# Fitting a nanobody to the helices of a DUF4351 domain

The site on this target, a DUF4351 domain-containing protein from Polyangiaceae, mixes greasy helical surface with arginines and glutamates. A binder has to cover the nonpolar part closely without leaving a charged group buried and unpaired. All structures here are computed, and every effect on binding comes from calculation rather than experiment.

Target sequence: MAWYDICVDAQEWYQQQLEEAEQRGRFKAMARLYGIRLGRPLTEAESANLAQRLDRLGEERVGEVMLTSSPDALARWLSDPAAQ

Starting nanobody: QVQLVESGGGSVQAGGSLRLSCAASGSLSSINLLGWYRQAPGKQRELVAAIVMRSTIVYADFVKGRFTISRDNAKNTVYLQMNSLKPEDTAVYYCKAIEVDESNYVRFYDYWGQGTQVTVSS

A model of the two together, with the target as the first chain:
Amino acid sequence: MAWYDICVDAQEWYQQQLEEAEQRGRFKAMARLYGIRLGRPLTEAESANLAQRLDRLGEERVGEVMLTSSPDALARWLSDPAAQ
Amino acid sequence: QVQLVESGGGSVQAGGSLRLSCAASGSLSSINLLGWYRQAPGKQRELVAAIVMRSTIVYADFVKGRFTISRDNAKNTVYLQMNSLKPEDTAVYYCKAIEVDESNYVRFYDYWGQGTQVTVSS
């Protein structure tokens, strides 16, 4: 493997680490807002569902639900795998 | 501690425009939500627009296309530009912020301004 190819691979790896850290930070921030709305930390199941919802629906829709739902409705939304 | 002061409300004819401002008197560096809610007489307070996680913008369905939220970090101020106003937009508009404590997961602070009246006449 040429020296040039090794340097390019290292740069690509570094960019991937930055992107993953940024996504973890944004997920934590959204999960924190959900927890504030529910008055408790999310369960592991709720966190997994939230991550899946963020991937499927995007931050705008997930943020809208957090901002506009009652705490009881929010908990039900997090538990329902088909929620929109 | 953050104090929020709204301004820019008033009376306007339908179809008109207003620009609301919300000046923050403390640091906004820990703000996880910053936005606008409104409350019409006899109704519950409802979301209008918010900036979530410092950059994600959310609008309520009823205001998309007519209102624009923005912020000026140098002035510690968030704005709501309201165009094409309708009589049903008549309400008291409140600025809201949520500050989180990054060192203590359960600690957060919920701030509201005192509100500014918007009246839209037909």

Numbering runs sequentially along each chain, not by an antibody scheme. Each mutant is built on and compared with the template, the best design up to that point.

## V58I

Binder V58, in CDR2, rests against target G63, E64 and L67. The predicted outcome is essentially no change in affinity, so the template stays. Isoleucine meets the same three residues, and elsewhere binder I98 reaches target I36. The site seems to accept an extra carbon without rewarding it.

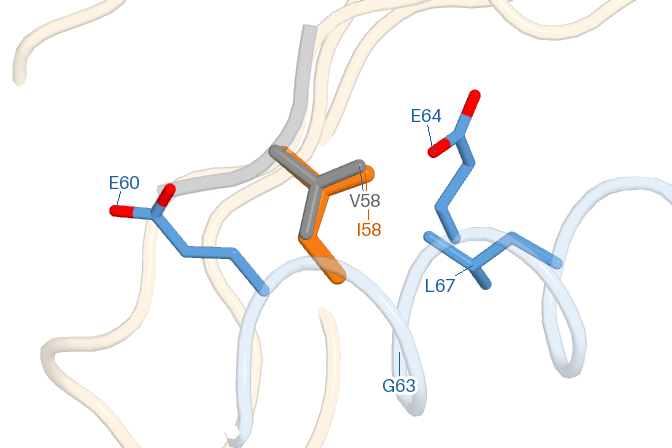
V58I beside target E60, G63, E64 and L67, with the old side chain gray, the new one orange and target residues blue. Each close-up shows one of several predicted models, with close polar atoms joined by dashes; the description keeps to bonds found in a majority of the models.

## N32S

Binder N32, in CDR1, hydrogen-bonds to the backbone of target A29 and lies against target L33. Predicted binding by N32S trails that of the template. The mutant has no reliable bound structure to inspect, but serine may be too short to replace asparagine's contacts.

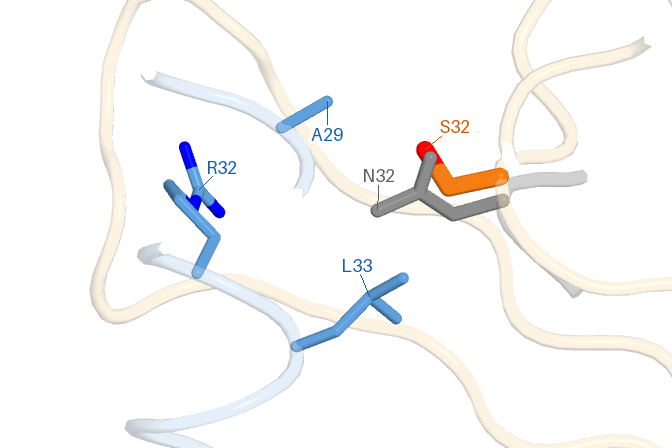
N32S with target A29, R32 and L33.

## V58Q

This swap puts a polar amide where binder V58 covers target G63, E64 and L67. Modelled engagement of the target wanes sharply, and no convincing complex emerges. Since valine and isoleucine both fit, the position probably needs a compact nonpolar group; glutamine would pay to shed its water.

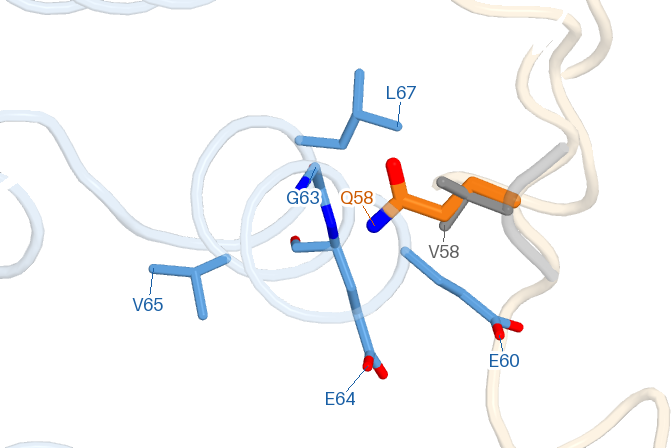
V58Q laid onto the template's pose, with target E60, G63, E64, V65 and L67.

## I57R + R107L

Binder I57, in CDR2, only grazes target E60, while binder R107, in CDR3, hydrogen-bonds through its backbone to target R32. According to the prediction, the pair makes the binder much worse at holding the target. Its placement is uncertain, and neither swap can be singled out. The old contacts explain little, since leucine could in principle keep a backbone bond.

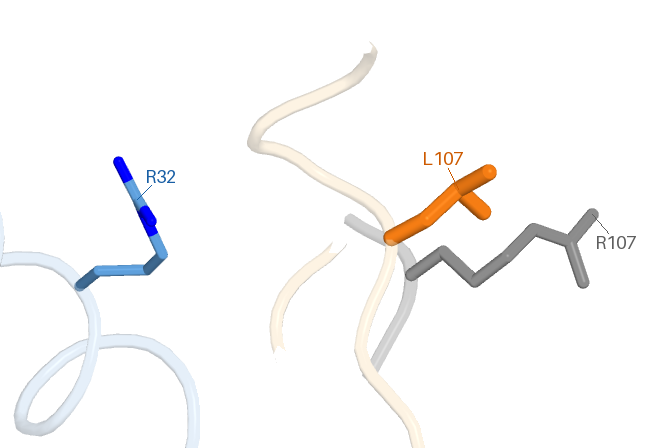
R107L with target R32.

## V100D

Binder V100, in CDR3, leans on target R32. Predicted binding after V100D is about the same, and the swap is not kept. Aspartate retains the contact and adds a salt bridge to R32. The cost of stripping water from both charges may cancel what the pairing earns.

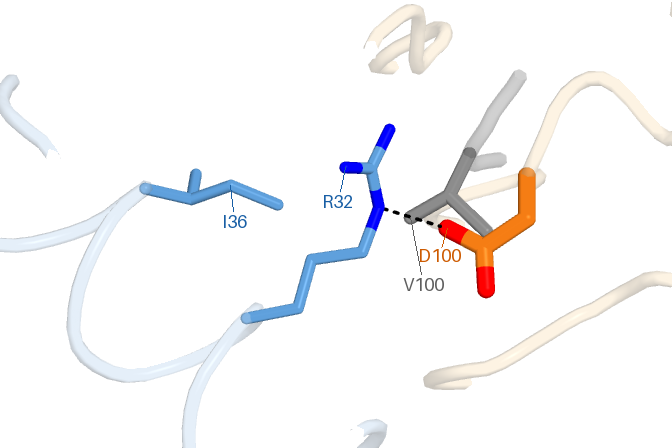
V100D with target R32 and I36.

## T56K

Binder T56, in CDR2, hydrogen-bonds to target E59 and sits against both E59 and E60. If tested, T56K is expected to come out behind the template. No dependable arrangement is found. A positive charge looks apt beside two glutamates, but long, flexible lysine probably cannot reproduce the close hydrogen bond of threonine's hydroxyl.

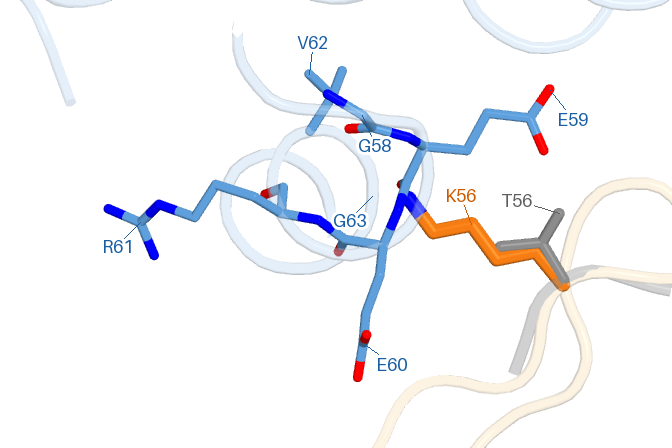
T56K laid onto the template's pose, with target G58 through G63.

## L33D + Y105W

Binder L33, in CDR1, touches target L67. Binder Y105, in CDR3, contacts target R32 and P41 and makes a backbone hydrogen bond to R32. The predicted outcome is a large loss of affinity, with no trustworthy complex. A carboxylate against leucine is a plausible cause, though the bulkier tryptophan could also contribute.

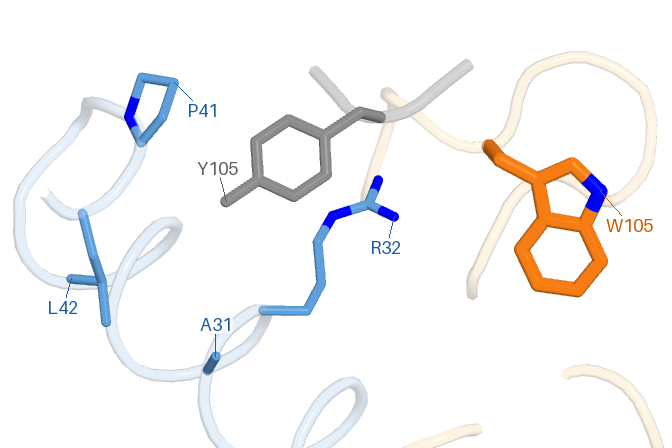
Y105W laid onto the template's pose, with target A31, R32, P41 and L42.

## I57V

Binder I57, which just brushes target E60, is shortened by one carbon. Computed binding resembles that of the template, which stands. Valine is equally marginal to the interface, so the missing carbon presumably contributes little.

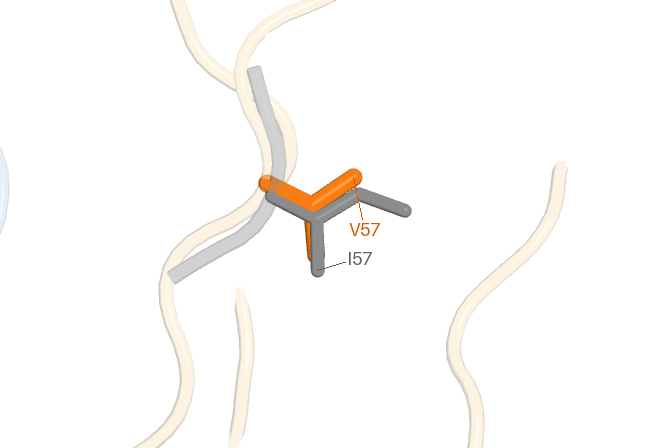
I57V, with no target residue near enough to be drawn.

## Y105L

Binder Y105 lies against target R32 and P41, with its backbone bonded to R32. Modelled engagement persists nearly unchanged in Y105L, and the template stays. Leucine loses both packing contacts but keeps the hydrogen bond, suggesting that the main chain matters more here than the ring.

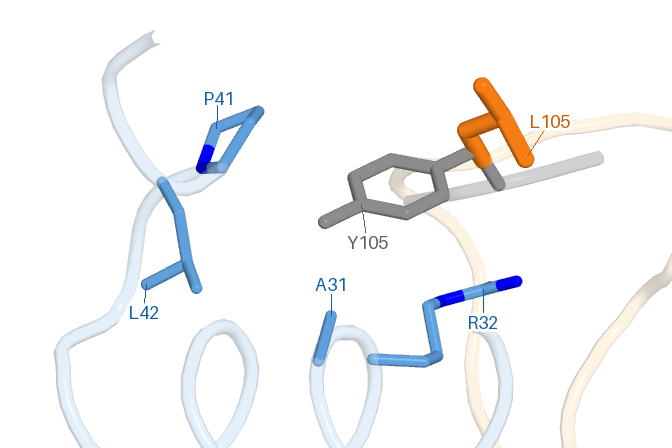
Y105L with target A31, R32, P41 and L42.

## T56N

An amide replaces binder T56, which bonds to target E59 and touches E60. The prediction makes this binder worse at holding the target, with no well-defined docking. Asparagine can donate hydrogen bonds, yet it falls behind as lysine does. Threonine's short, branched shape may matter as much as its polarity.

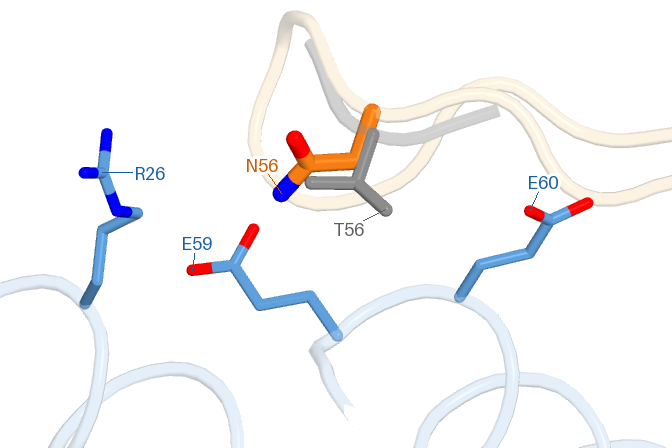
T56N laid onto the template's pose, with target R26, E59 and E60.

## L33V

Binder L33 packs against target L67. Predicted binding after L33V is stronger, and this mutant becomes the template. Valine keeps L67 and also reaches target L33. A smaller side chain gaining a neighbor suggests that CDR1 settles more snugly against the two leucines.

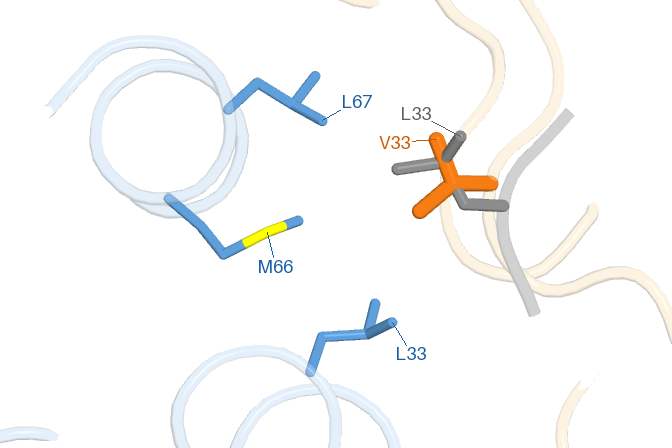
Binder L33V with target L33, M66 and L67.

## F108W

Binder F108, in CDR3, rests on target I36. F108W is expected to come out behind the new template. Tryptophan keeps I36 and adds target R37 and M66, but the rest of the interface shifts. Binder M53 gains target L33, Y59 makes a backbone bond to target E60, and Y105 meets target G35. Meanwhile, binder V33 loses target L33, and M53 loses both its backbone bond and its packing with target R26. The larger ring seems to push the binder off better contacts than it brings.

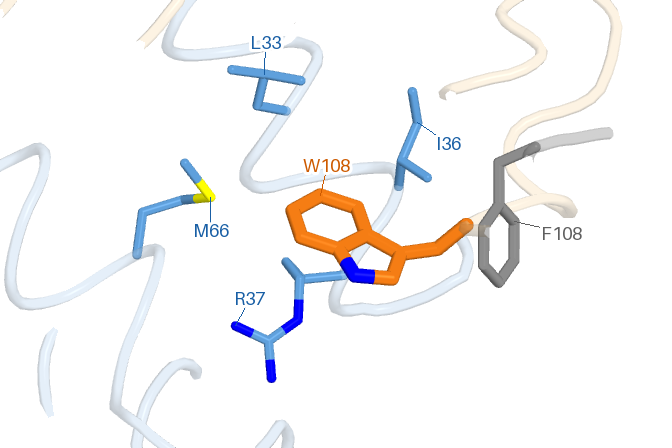
F108W with target L33, I36, R37 and M66, the old binder laid onto the new pose.

## S55K

Binder S55, in CDR2, hydrogen-bonds to target R26. The prediction is no real change in affinity, so serine stays. Lysine forms a salt bridge with target E22 and lies along R26, but gives up the hydrogen bond and brings two positive charges together. These effects likely offset one another.

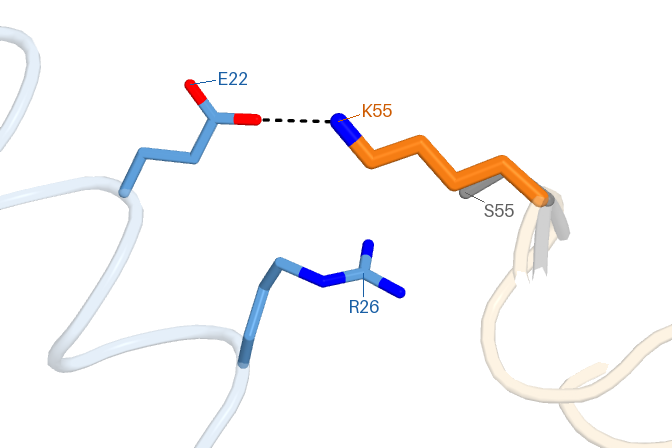
S55K with target E22 and R26.

## M53L

Binder M53, in CDR2, contacts target R26, A29, M30 and E59, with a backbone hydrogen bond to R26. Predicted binding by M53L surpasses that of the template, and the swap is carried forward. Leucine keeps everything except E59. It may fill this largely nonpolar patch with less flexibility to lose than methionine.

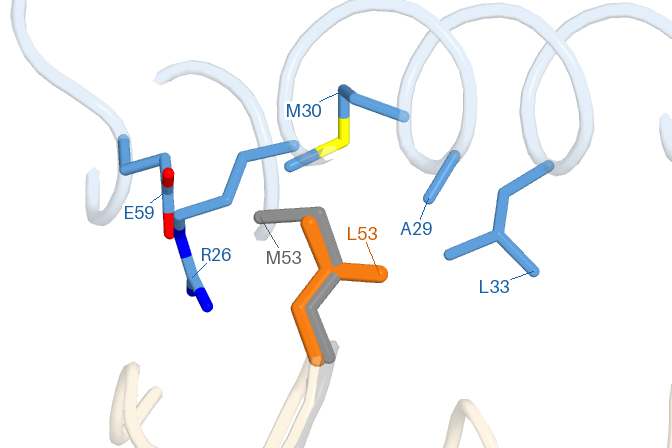
M53L with target R26, A29, M30, L33 and E59.

## A50I + S55Y

Binder A50, in CDR2, makes faint contact with target L67, and binder S55 bonds to target R26. With both enlarged, modelled engagement falls steeply and the complex is unresolved. Isoleucine could crowd L67, or tyrosine could disturb the R26 contact; this mutant cannot separate the two.

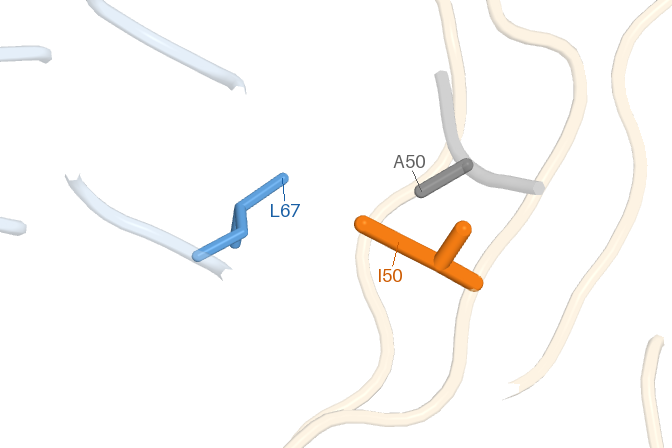
A50I with target L67.

## L53I + T56P

Binder L53 covers target R26, A29 and M30 and bonds to R26 through its backbone. In this template, binder T56 hydrogen-bonds to target R26 and E59 and touches E59 and E60. According to the prediction, the pair holds the target far less well, and no credible structure results. Proline removes the hydroxyl and constrains the loop, while isoleucine moves a branch next to the backbone. Either could disrupt CDR2.

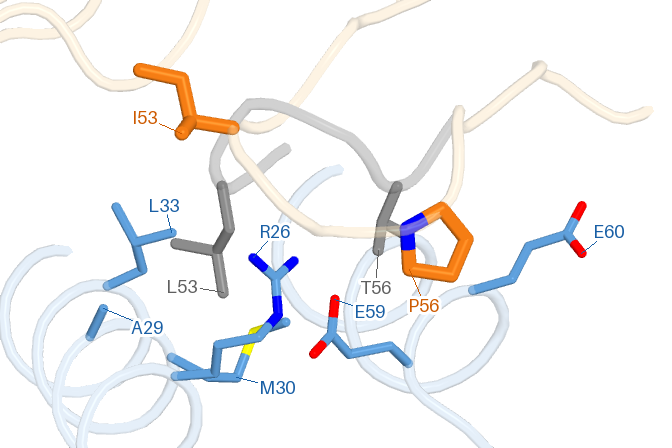
L53I + T56P laid onto the template's pose, with target R26, A29, M30, L33, E59 and E60.

## I31M + S55T

Binder I31, in CDR1, has no lasting target contact, and binder S55 hydrogen-bonds to target R26. Predicted binding after these swaps is stronger, and both enter the template. Threonine preserves the bond, while methionine still finds no steady partner. The contacts do not explain the gain, and neither swap can take the credit alone.

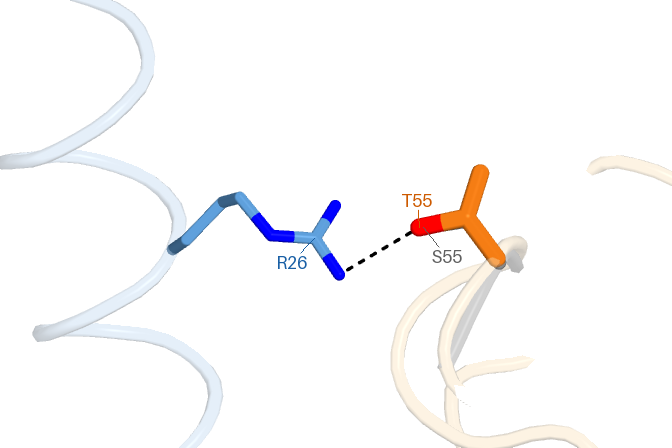
S55T with target R26.

## A50D

Binder A50 sits just within reach of target L67. A50D is expected to come out far behind the template, and its bound position cannot be established. Aspartate would add bulk and an unpaired charge beside a leucine, probably a poor fit on both counts.

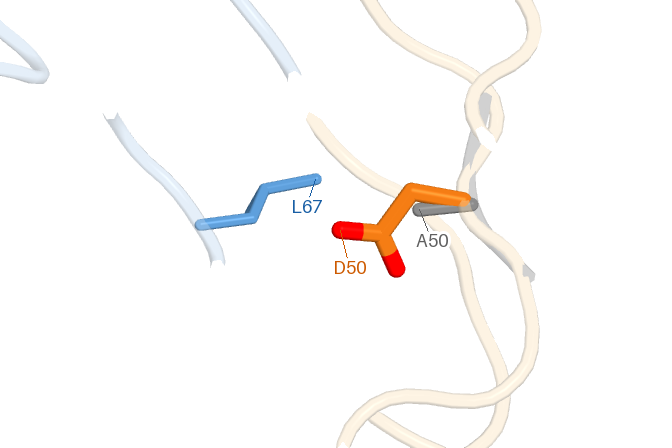
A50D laid onto the template's pose, with target L67.

## The resulting design

The best design carries I31M + L33V + M53L + S55T. It is predicted to bind far better than the starting nanobody, with a confidently modelled interface.

Final sequence: QVQLVESGGGSVQAGGSLRLSCAASGSLSSMNVLGWYRQAPGKQRELVAAIVLRTTIVYADFVKGRFTISRDNAKNTVYLQMNSLKPEDTAVYYCKAIEVDESNYVRFYDYWGQGTQVTVSS

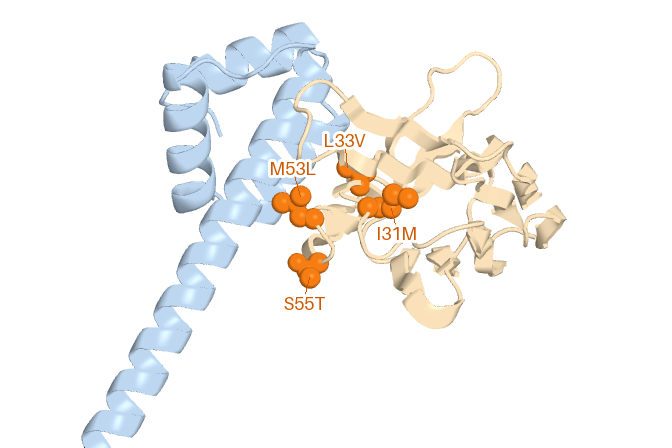
The final complex, with the target pale blue, the binder pale orange and side chains that differ from the start as orange spheres.

## What this target wants

The predictions favor compact nonpolar side chains against the helices: binder V33 on target L33 and L67, binder L53 on target R26, A29 and M30, and valine or isoleucine at binder 58. Binder L47 also covers target L67 and T68, though it is never varied. Phenylalanine is preferred to tryptophan over target I36, and asparagine to serine at binder 32, although N32 retains only its contact with target L33 in the final model.

The favored polar contacts are short. Binder T55 bonds to target R26, and binder T56 to target E59, where neither lysine nor asparagine substitutes. Target R32 is held by the backbones of binder D101, N104, Y105 and R107, with some side-chain freedom at positions 100 and 105.

The predictions argue against glutamine at binder 58 and aspartate at binder 50, where alanine remains the choice, and suggest keeping charge away from target L67. New salt bridges bring no clear advantage, and extra bulk can cost contacts elsewhere.